# Mutating a minibinder against a BFN domain-containing protein

The target, a BFN domain-containing protein from Actinomycetota: MNGNQDDVKLMHLEGVRIELSSQKPIVLLREEKGNRYLPIWIGVFEATAIALEMAGVKTPRPMTHDLISSIFKKMGIVAHKIVVDGLIDNTFYATILLEHRGRKYQISSRPSDAIAIAVREKTPIFVSETVLEAASIVIQSLEEEVQKFRDFLNSVEPEDFNK

The starting binder, of 82 residues: QSRRQEIVLDAFAIHVLLFAESGKFSSDAFSEIARLMRQYRKAPPDDREARKKIFRRMIDVFKENGGDEEDVEILEQLMDKI

Folding the sequences together gives this model.
Amino acid sequence: MNGNQDDVKLMHLEGVRIELSSQKPIVLLREEKGNRYLPIWIGVFEATAIALEMAGVKTPRPMTHDLISSIFKKMGIVAHKIVVDGLIDNTFYATILLEHRGRKYQISSRPSDAIAIAVREKTPIFVSETVLEAASIVIQSLEEEVQKFRDFLNSVEPEDFNK
Amino acid sequence: QSRRQEIVLDAFAIHVLLFAESGKFSSDAFSEIARLMRQYRKAPPDDREARKKIFRRMIDVFKENGGDEEDVEILEQLMDKI
């Protein structure tokens, strides 16, 4: 395989926000060495899995991503990194890089699931330069952050939102 | 500190939204929780007891509107982190 996919940027997980008008969750990744942010529209179940882990809350029964983490621990699987490395028809894709007993595996995933796993496994999160160029926003101040985030949401607002 | 408060409030809002998508939670109850969250944000940042009181009320609204014991336990853990 060619080395063109080596250009990836380390990201910090800022959190999961709900924009009140849309009531839909967005996970926000911030470039560690830069001022680019990648907002990713995600489902509420995956948003809950990310948000509760970030808050340090344990559910009485393990959620799906807790179960995955338990399987990794029991089997001796290590998640080395996740990479948000695809954007096709406004849909983001990620790759989870695993190792088990010296063998390496690449698992295709939704970014939401990959991030929910990464928070539990403390796995570094990366985004490819190609994805950042296509979909990131630049934020210089808190007030600018709020306005640019709202502008982004309005440009991709879903057609329907059930209540 | 301030970041912890944001994480806790976001987790609460998202969990309530998850419950609402199951069809068990009325739009009136959701609106009341949204009002209480705005009230929470206006509370003095150094008055933990005022913030706990509002947070407790949000949990009570959730309980009164069909929230089950398992979900209430999750929300109470969130309150312990404010």

The site centres on a largely hydrophobic target helix running from V44 to A55, flanked by strand residues such as V16, R17, I18 and Q23 and by a loop from G56 to R61. The binder initially lays helix 1 across the target's helix and strands, and helix 4 against the loop. All structures and binding effects described here, however plausible, are computed and not measured.

Each round mutates the baseline, meaning the best binder so far, and is compared with it.

## Round 1: Q39→E and Y40→F

Both residues lie in binder helix 2, without steady target contacts. The model suggests that Q39→E with Y40→F leaves affinity where it was, and the baseline stands. Neither replacement engages the target, which may explain why adding a charge and removing a hydroxyl matter little.

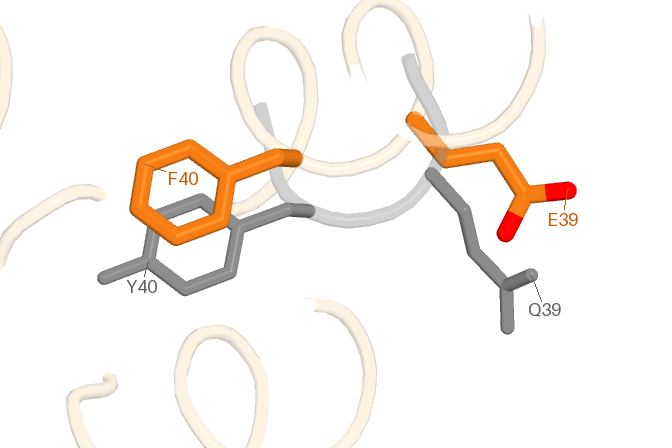
Q39→E and Y40→F, with old side chains gray and new ones orange; target residues, blue in the close-ups, are too distant to appear here. Dashes in these pictures mark polar contacts in a single prediction; the text follows the consensus of the predictions, so the two can differ.

## Round 2: E6→K and I74→V

E6, in helix 1, has no steady contact, while I74, in helix 4, packs against target L52, T59 and P60. The pair yields a binder predicted to be looser than the baseline, and is discarded. K6 brings a positive charge near target R17, and the shorter V74 exchanges target P60 for V57. Repulsion, altered packing or both could be responsible.

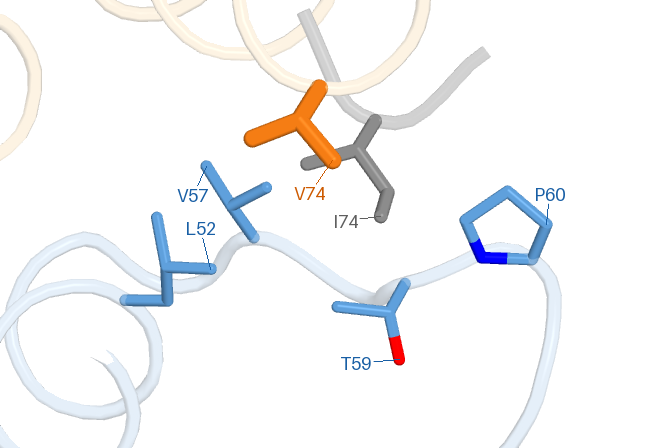
I74→V beside target L52, V57, T59 and P60.

## Round 3: E21→Q and V72→T

E21, in helix 1, rests against target V44; V72, in helix 4, makes no lasting contact. With these mutations, the binder likely ranks above the baseline, and it becomes the new one. Q21 keeps the V44 contact and T72 gains none. A neutral amide may suit a hydrophobic neighbour better than a carboxylate does, although neither mutation is tested alone.

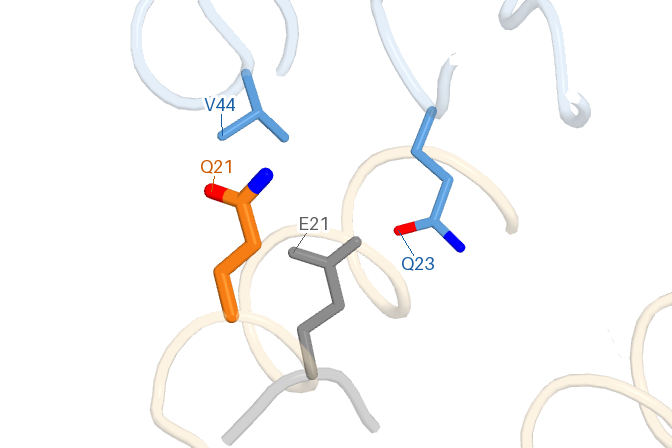
E21→Q with target Q23 and V44.

## Round 4: E6→Q and F30→Y

In this baseline E6 forms a salt bridge with target R17, and F30, in helix 2, packs against target L20. The variant's predicted affinity is at parity, so it is not adopted. Q6 only grazes R17, while Y30 keeps the packing and hydrogen bonds to the L20 backbone. The lost and gained interactions may offset each other, or both may be minor.

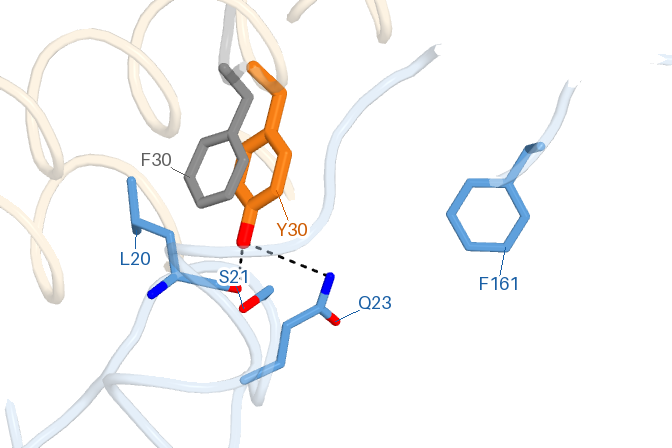
F30→Y among target L20, S21, Q23 and F161.

## Round 5: D10→N, L18→I and R38→Y

In helix 1, D10 lies against target V16 and forms a salt bridge with R17, while L18 covers target V44, F45 and T48. R38, in helix 2, has no steady partner. Computed affinity falls sharply, and the baseline is kept. The variant cannot be placed reliably on the target, so its contacts are unknown. Losing the salt bridge and putting a β-branched side chain into the contact helix are both plausible causes.

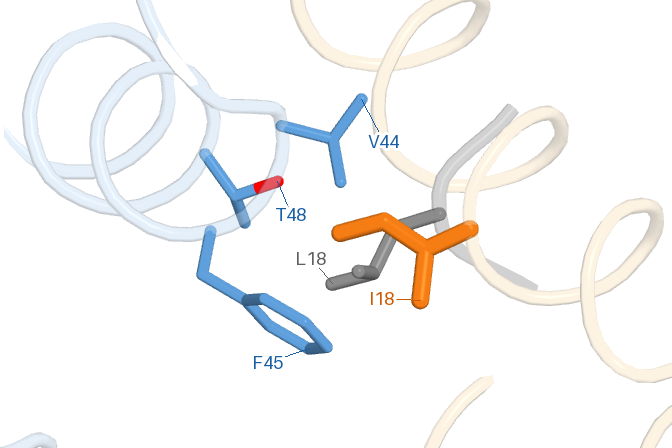
L18→I with target V44, F45 and T48.

## Round 6: L18→Q, A20→Y and F30→Y

L18 covers target V44, F45 and T48, nearby A20 has no steady contact, and F30 meets target L20. In the prediction, these mutations appear to boost binding, and all three are carried forward. Q18 preserves the packing and adds a hydrogen bond to T48, whose hydroxyl offers a polar partner on a greasy surface. Y20 reaches target Q23, and Y30 stays on L20. Since F30→Y brings no net gain in round 4, positions 18 and 20 are the likelier contributors.

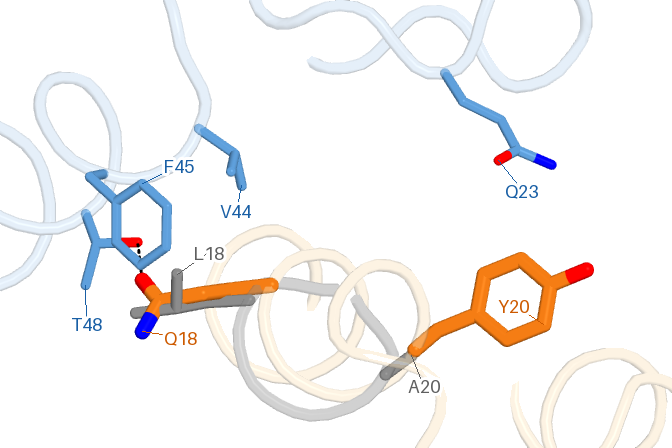
L18→Q and A20→Y facing target Q23, V44, F45 and T48.

## Round 7: L17→M and Q18→N

L17, in helix 1, sits against target Q23, P25 and V44, and Q18 holds its hydrogen bond to target T48. The model suggests that affinity stays about level, leaving the baseline in place. M17 adds contact with target I18, whereas the shorter N18 keeps V44 and F45 but loses T48. Either the methionine compensates, or the hydrogen bond is not essential.

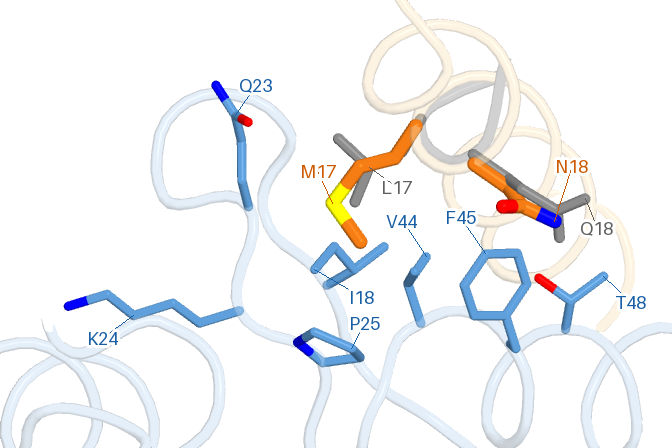
L17→M and Q18→N near target I18, Q23, P25, V44, F45 and T48.

## Round 8: R41→Q, I74→L and K81→E

R41, in helix 2, lies near the like-charged target R150. In helix 4, I74 touches target L52, V57 and T59, and K81 runs along target A55 to V57, hydrogen bonding to the G56 backbone. The resulting binder is predicted to be much looser and is rejected. Q41 removes the like-charge pairing, but L74 loses T59, E81 scarcely reaches the target, and binder Q77 loses its hydrogen bond to the target K58 backbone. A weakened hold on the loop probably dominates.

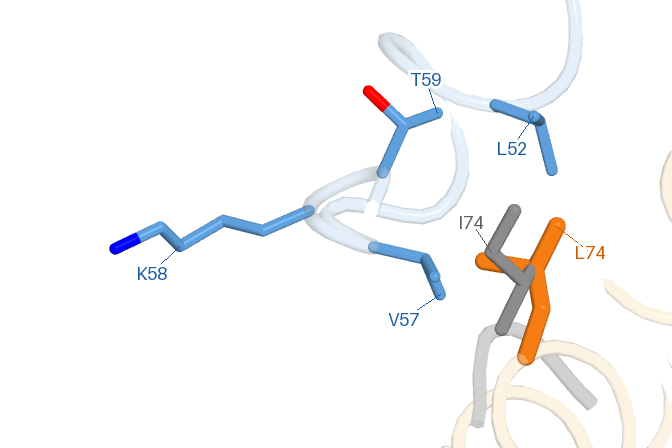
I74→L beside target L52, V57, K58 and T59.

## Round 9: A11→W and Q18→L

A11, in helix 1, meets target A51, and Q18 contacts target V44, F45 and T48. With both mutations, the binder likely ranks far below the baseline, which is retained. No dependable binding arrangement emerges. Earlier baselines accommodate L18, so suspicion falls on tryptophan, probably too bulky where the helices meet alanine to alanine.

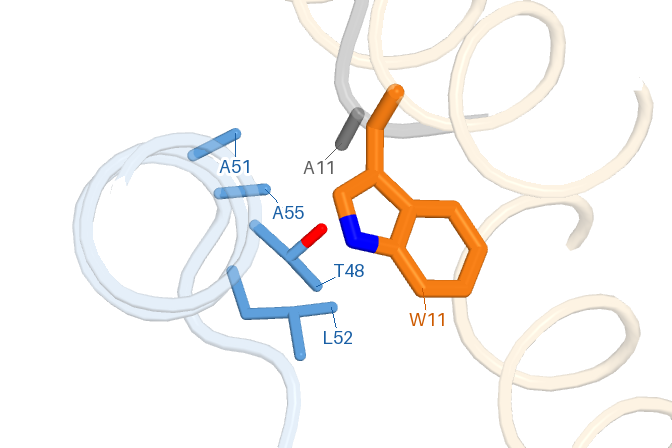
A11→W against target T48, A51, L52 and A55.

## Round 10: I7→V and K81→E

I7, in helix 1, packs against target M54 and A55, while K81 engages target A55 to V57. The variant shows a predicted loss of affinity and is dropped. V7 keeps the same partners, but E81 only brushes A55 and loses the G56 hydrogen bond. As in round 8, glutamate seems a poor substitute, since it cannot donate to a backbone carbonyl as lysine can. The smaller valine may also contribute.

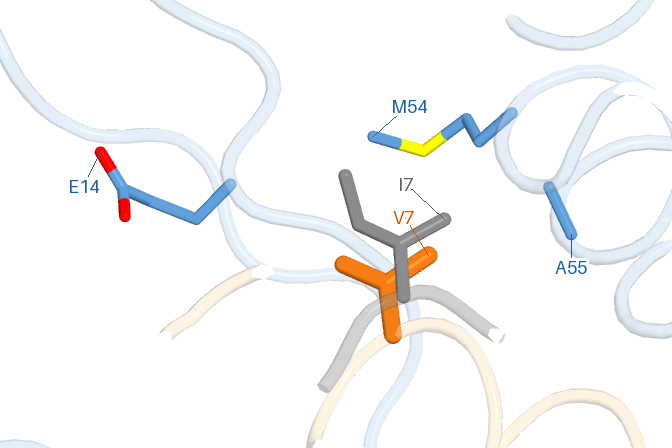
I7→V with target E14, M54 and A55.

## Round 11: E6→Q, F19→Q and S31→R

E6 here pairs with target R150, F19 in helix 1 has no steady contact, and S31 in helix 2 touches target F161. Computed affinity is essentially flat, and the baseline is unchanged. Q6 grazes target R17, Q19 finds no partner, and R31 skims the target's last residues, F161 to K163. The interactions given up appear peripheral.

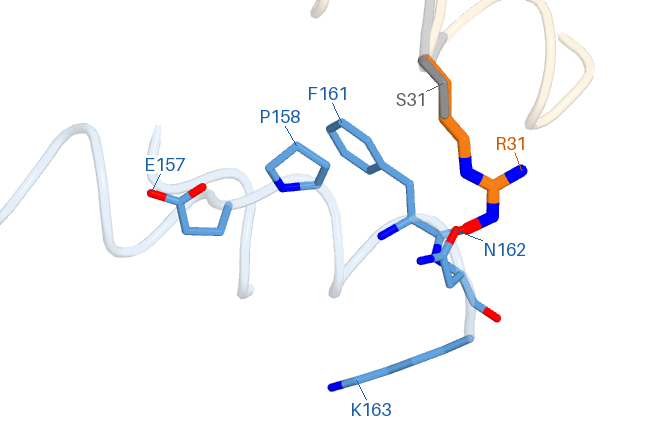
S31→R near target E157, P158, F161, N162 and K163.

## Round 12: Y20→E and S27→E

Y20 packs against target Q23, and S27, in helix 2, lightly touches target F161. In the prediction, the pair severely compromises binding, so it is set aside. Neither glutamate holds a contact, and binder Q18 and S31 lose target F45 and F161, respectively. Removing the aromatic ring may loosen this end of the interface, though the added negative charge could also matter.

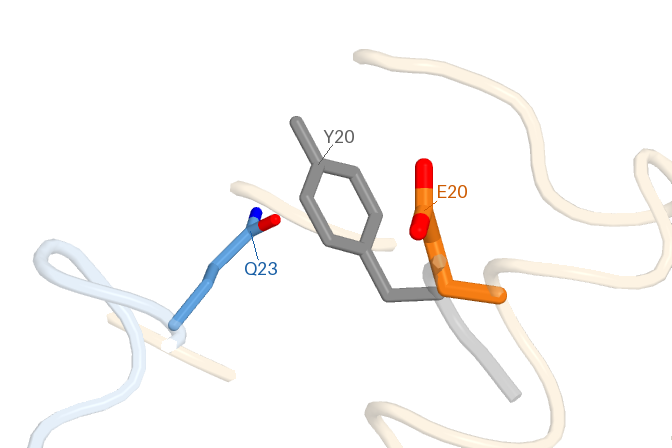
Y20→E beside target Q23.

## Round 13: Q18→L and R35→D

Q18 packs on the target helix and hydrogen bonds to its T48; R35, in helix 2, has no steady contact. The model suggests lower affinity, and the baseline stays. L18 keeps V44 and F45 but loses T48, while D35 finds no partner. Because N18 also loses T48 without a net penalty, the cause may be the loss of a polar side chain here, or the charge reversal at position 35.

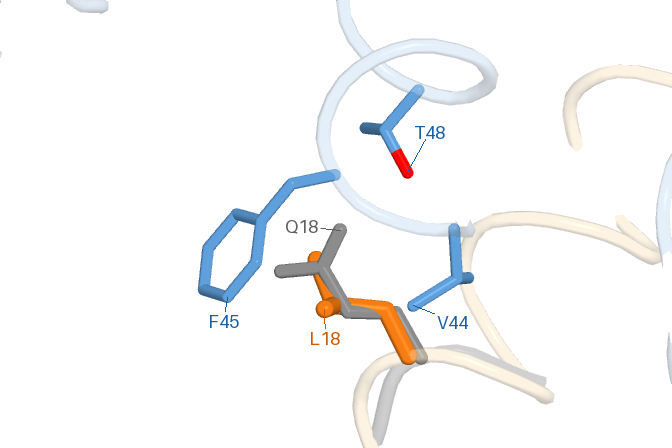
Q18→L with target V44, F45 and T48.

## Round 14: Q1→M and M37→L

Neither Q1, at the binder's N-terminus, nor M37, in helix 2, contacts the target steadily. Together the mutations give a predicted tighter binder, which becomes the baseline. M1 stays unengaged, but L37 packs against target L20, and binder L17 regains target I18, although a few contacts elsewhere lapse. The new leucine pairing is a plausible, though not isolated, source of the gain.

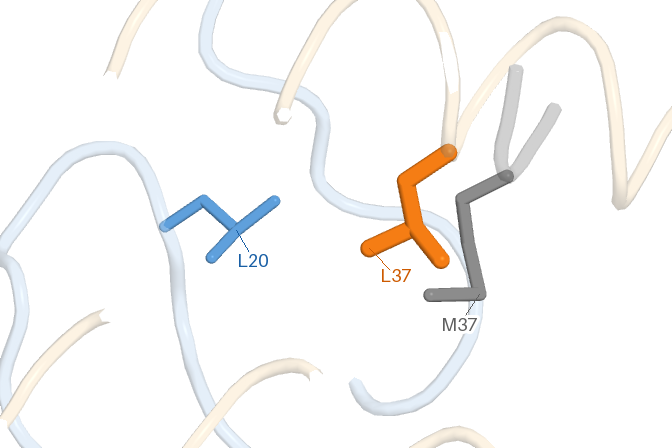
M37→L next to target L20.

## Round 15: L9→Y and S31→D

L9, in helix 1, and S31 both lack steady contacts in this baseline. With these mutations, the binder likely ranks below it, and neither is kept. Y9 and D31 also stay clear of the target, so the contacts do not explain the decline.

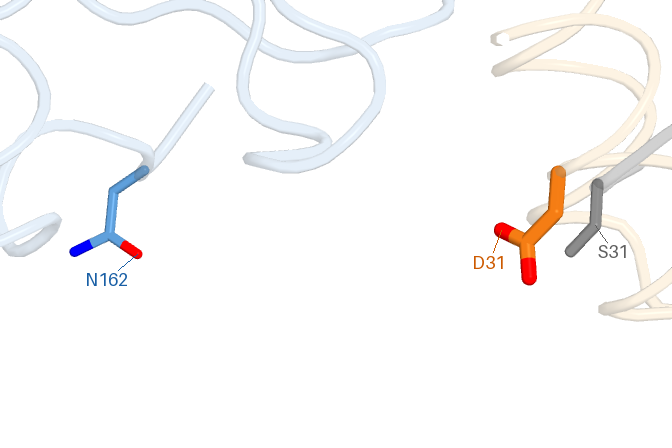
S31→D near target N162.

## Round 16: L9→Y, F19→Q and A50→G

L9, F19 and the helix 3 residue A50 have no stable target partners. The variant brings a predicted affinity loss and is not retained. The replacements gain no contacts, and binder R3 loses its hydrogen bonds to target H12 and the L13 backbone. L9→Y, shared with round 15, may disturb helix 1, while glycine could destabilize helix 3.

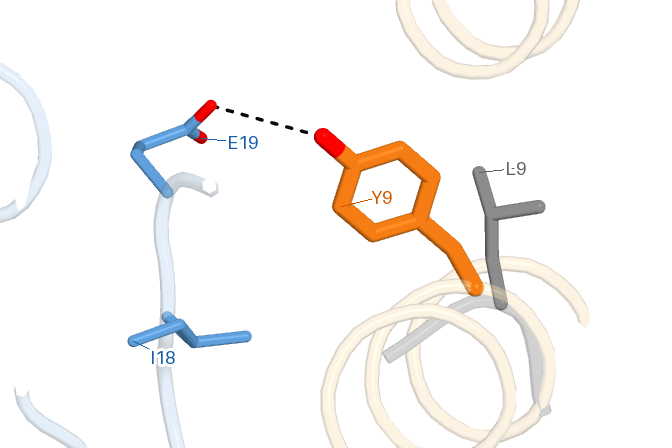
L9→Y with target I18 and E19.

## Round 17: E6→Q and K24→G

E6 now has no steady contact, nor does K24, in a binder loop. Computed affinity is about the same, and the baseline holds. Q6 grazes target R17, G24 stays unengaged, and binder Q21 gains a hydrogen bond to target Q23. All three variants containing E6→Q are neutral, suggesting that this acid is dispensable.

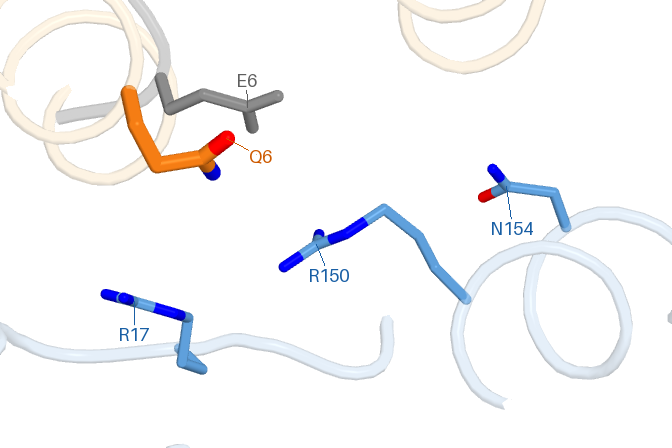
E6→Q near target R17, R150 and N154.

## The best design

The best binder comes from round 14 and has this sequence: MSRRQEIVLDAFAIHVLQFYQSGKFSSDAYSEIARLLRQYRKAPPDDREARKKIFRRMIDVFKENGGDEEDTEILEQLMDKI

It carries Q1→M, L18→Q, A20→Y, E21→Q, F30→Y, M37→L and V72→T. Its complex is modelled with confidence, and its predicted binding is far stronger than that of the starting design.

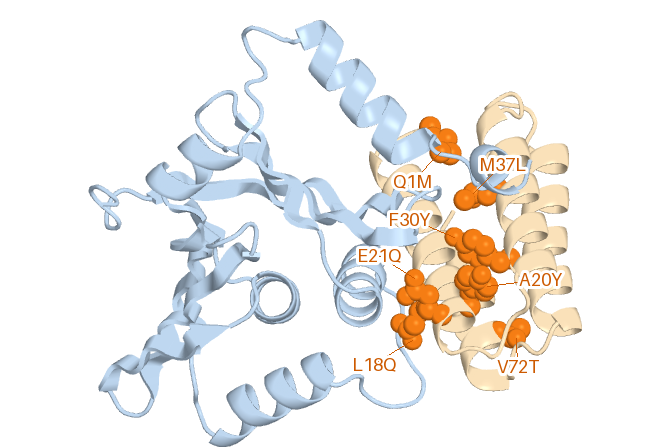
The final complex, with the target pale blue, the binder pale orange and side chains that differ from the start as orange spheres.

## What the target wants from a binder

The predictions favor a hydrophobic helix 1 face with well-placed polar groups, though the mutations are never tested singly. Binder I7, I14 and L17 cover the target helix and adjacent strands, with a small A11 opposite target A51. Position 18 appears to prefer an amide, with glutamine reaching target T48. At the edges, R3 hydrogen bonds to target H12 to E14, and the acidic D10 pairs with target R17. Y20, a neutral Q21 and Y30 gather around target Q23, while L37 meets target L20.

On helix 4, the favored arrangement keeps I74 and L78 against the target loop, E70 paired with target R61, and Q77 and K81 hydrogen bonded to the loop's backbone.

The predictions caution against bulk at binder position 11, glutamate at 20 or 81, lysine at 6, tyrosine at 9, and replacing I74 with valine or leucine. The combination of D10→N, L18→I and R38→Y is also best avoided.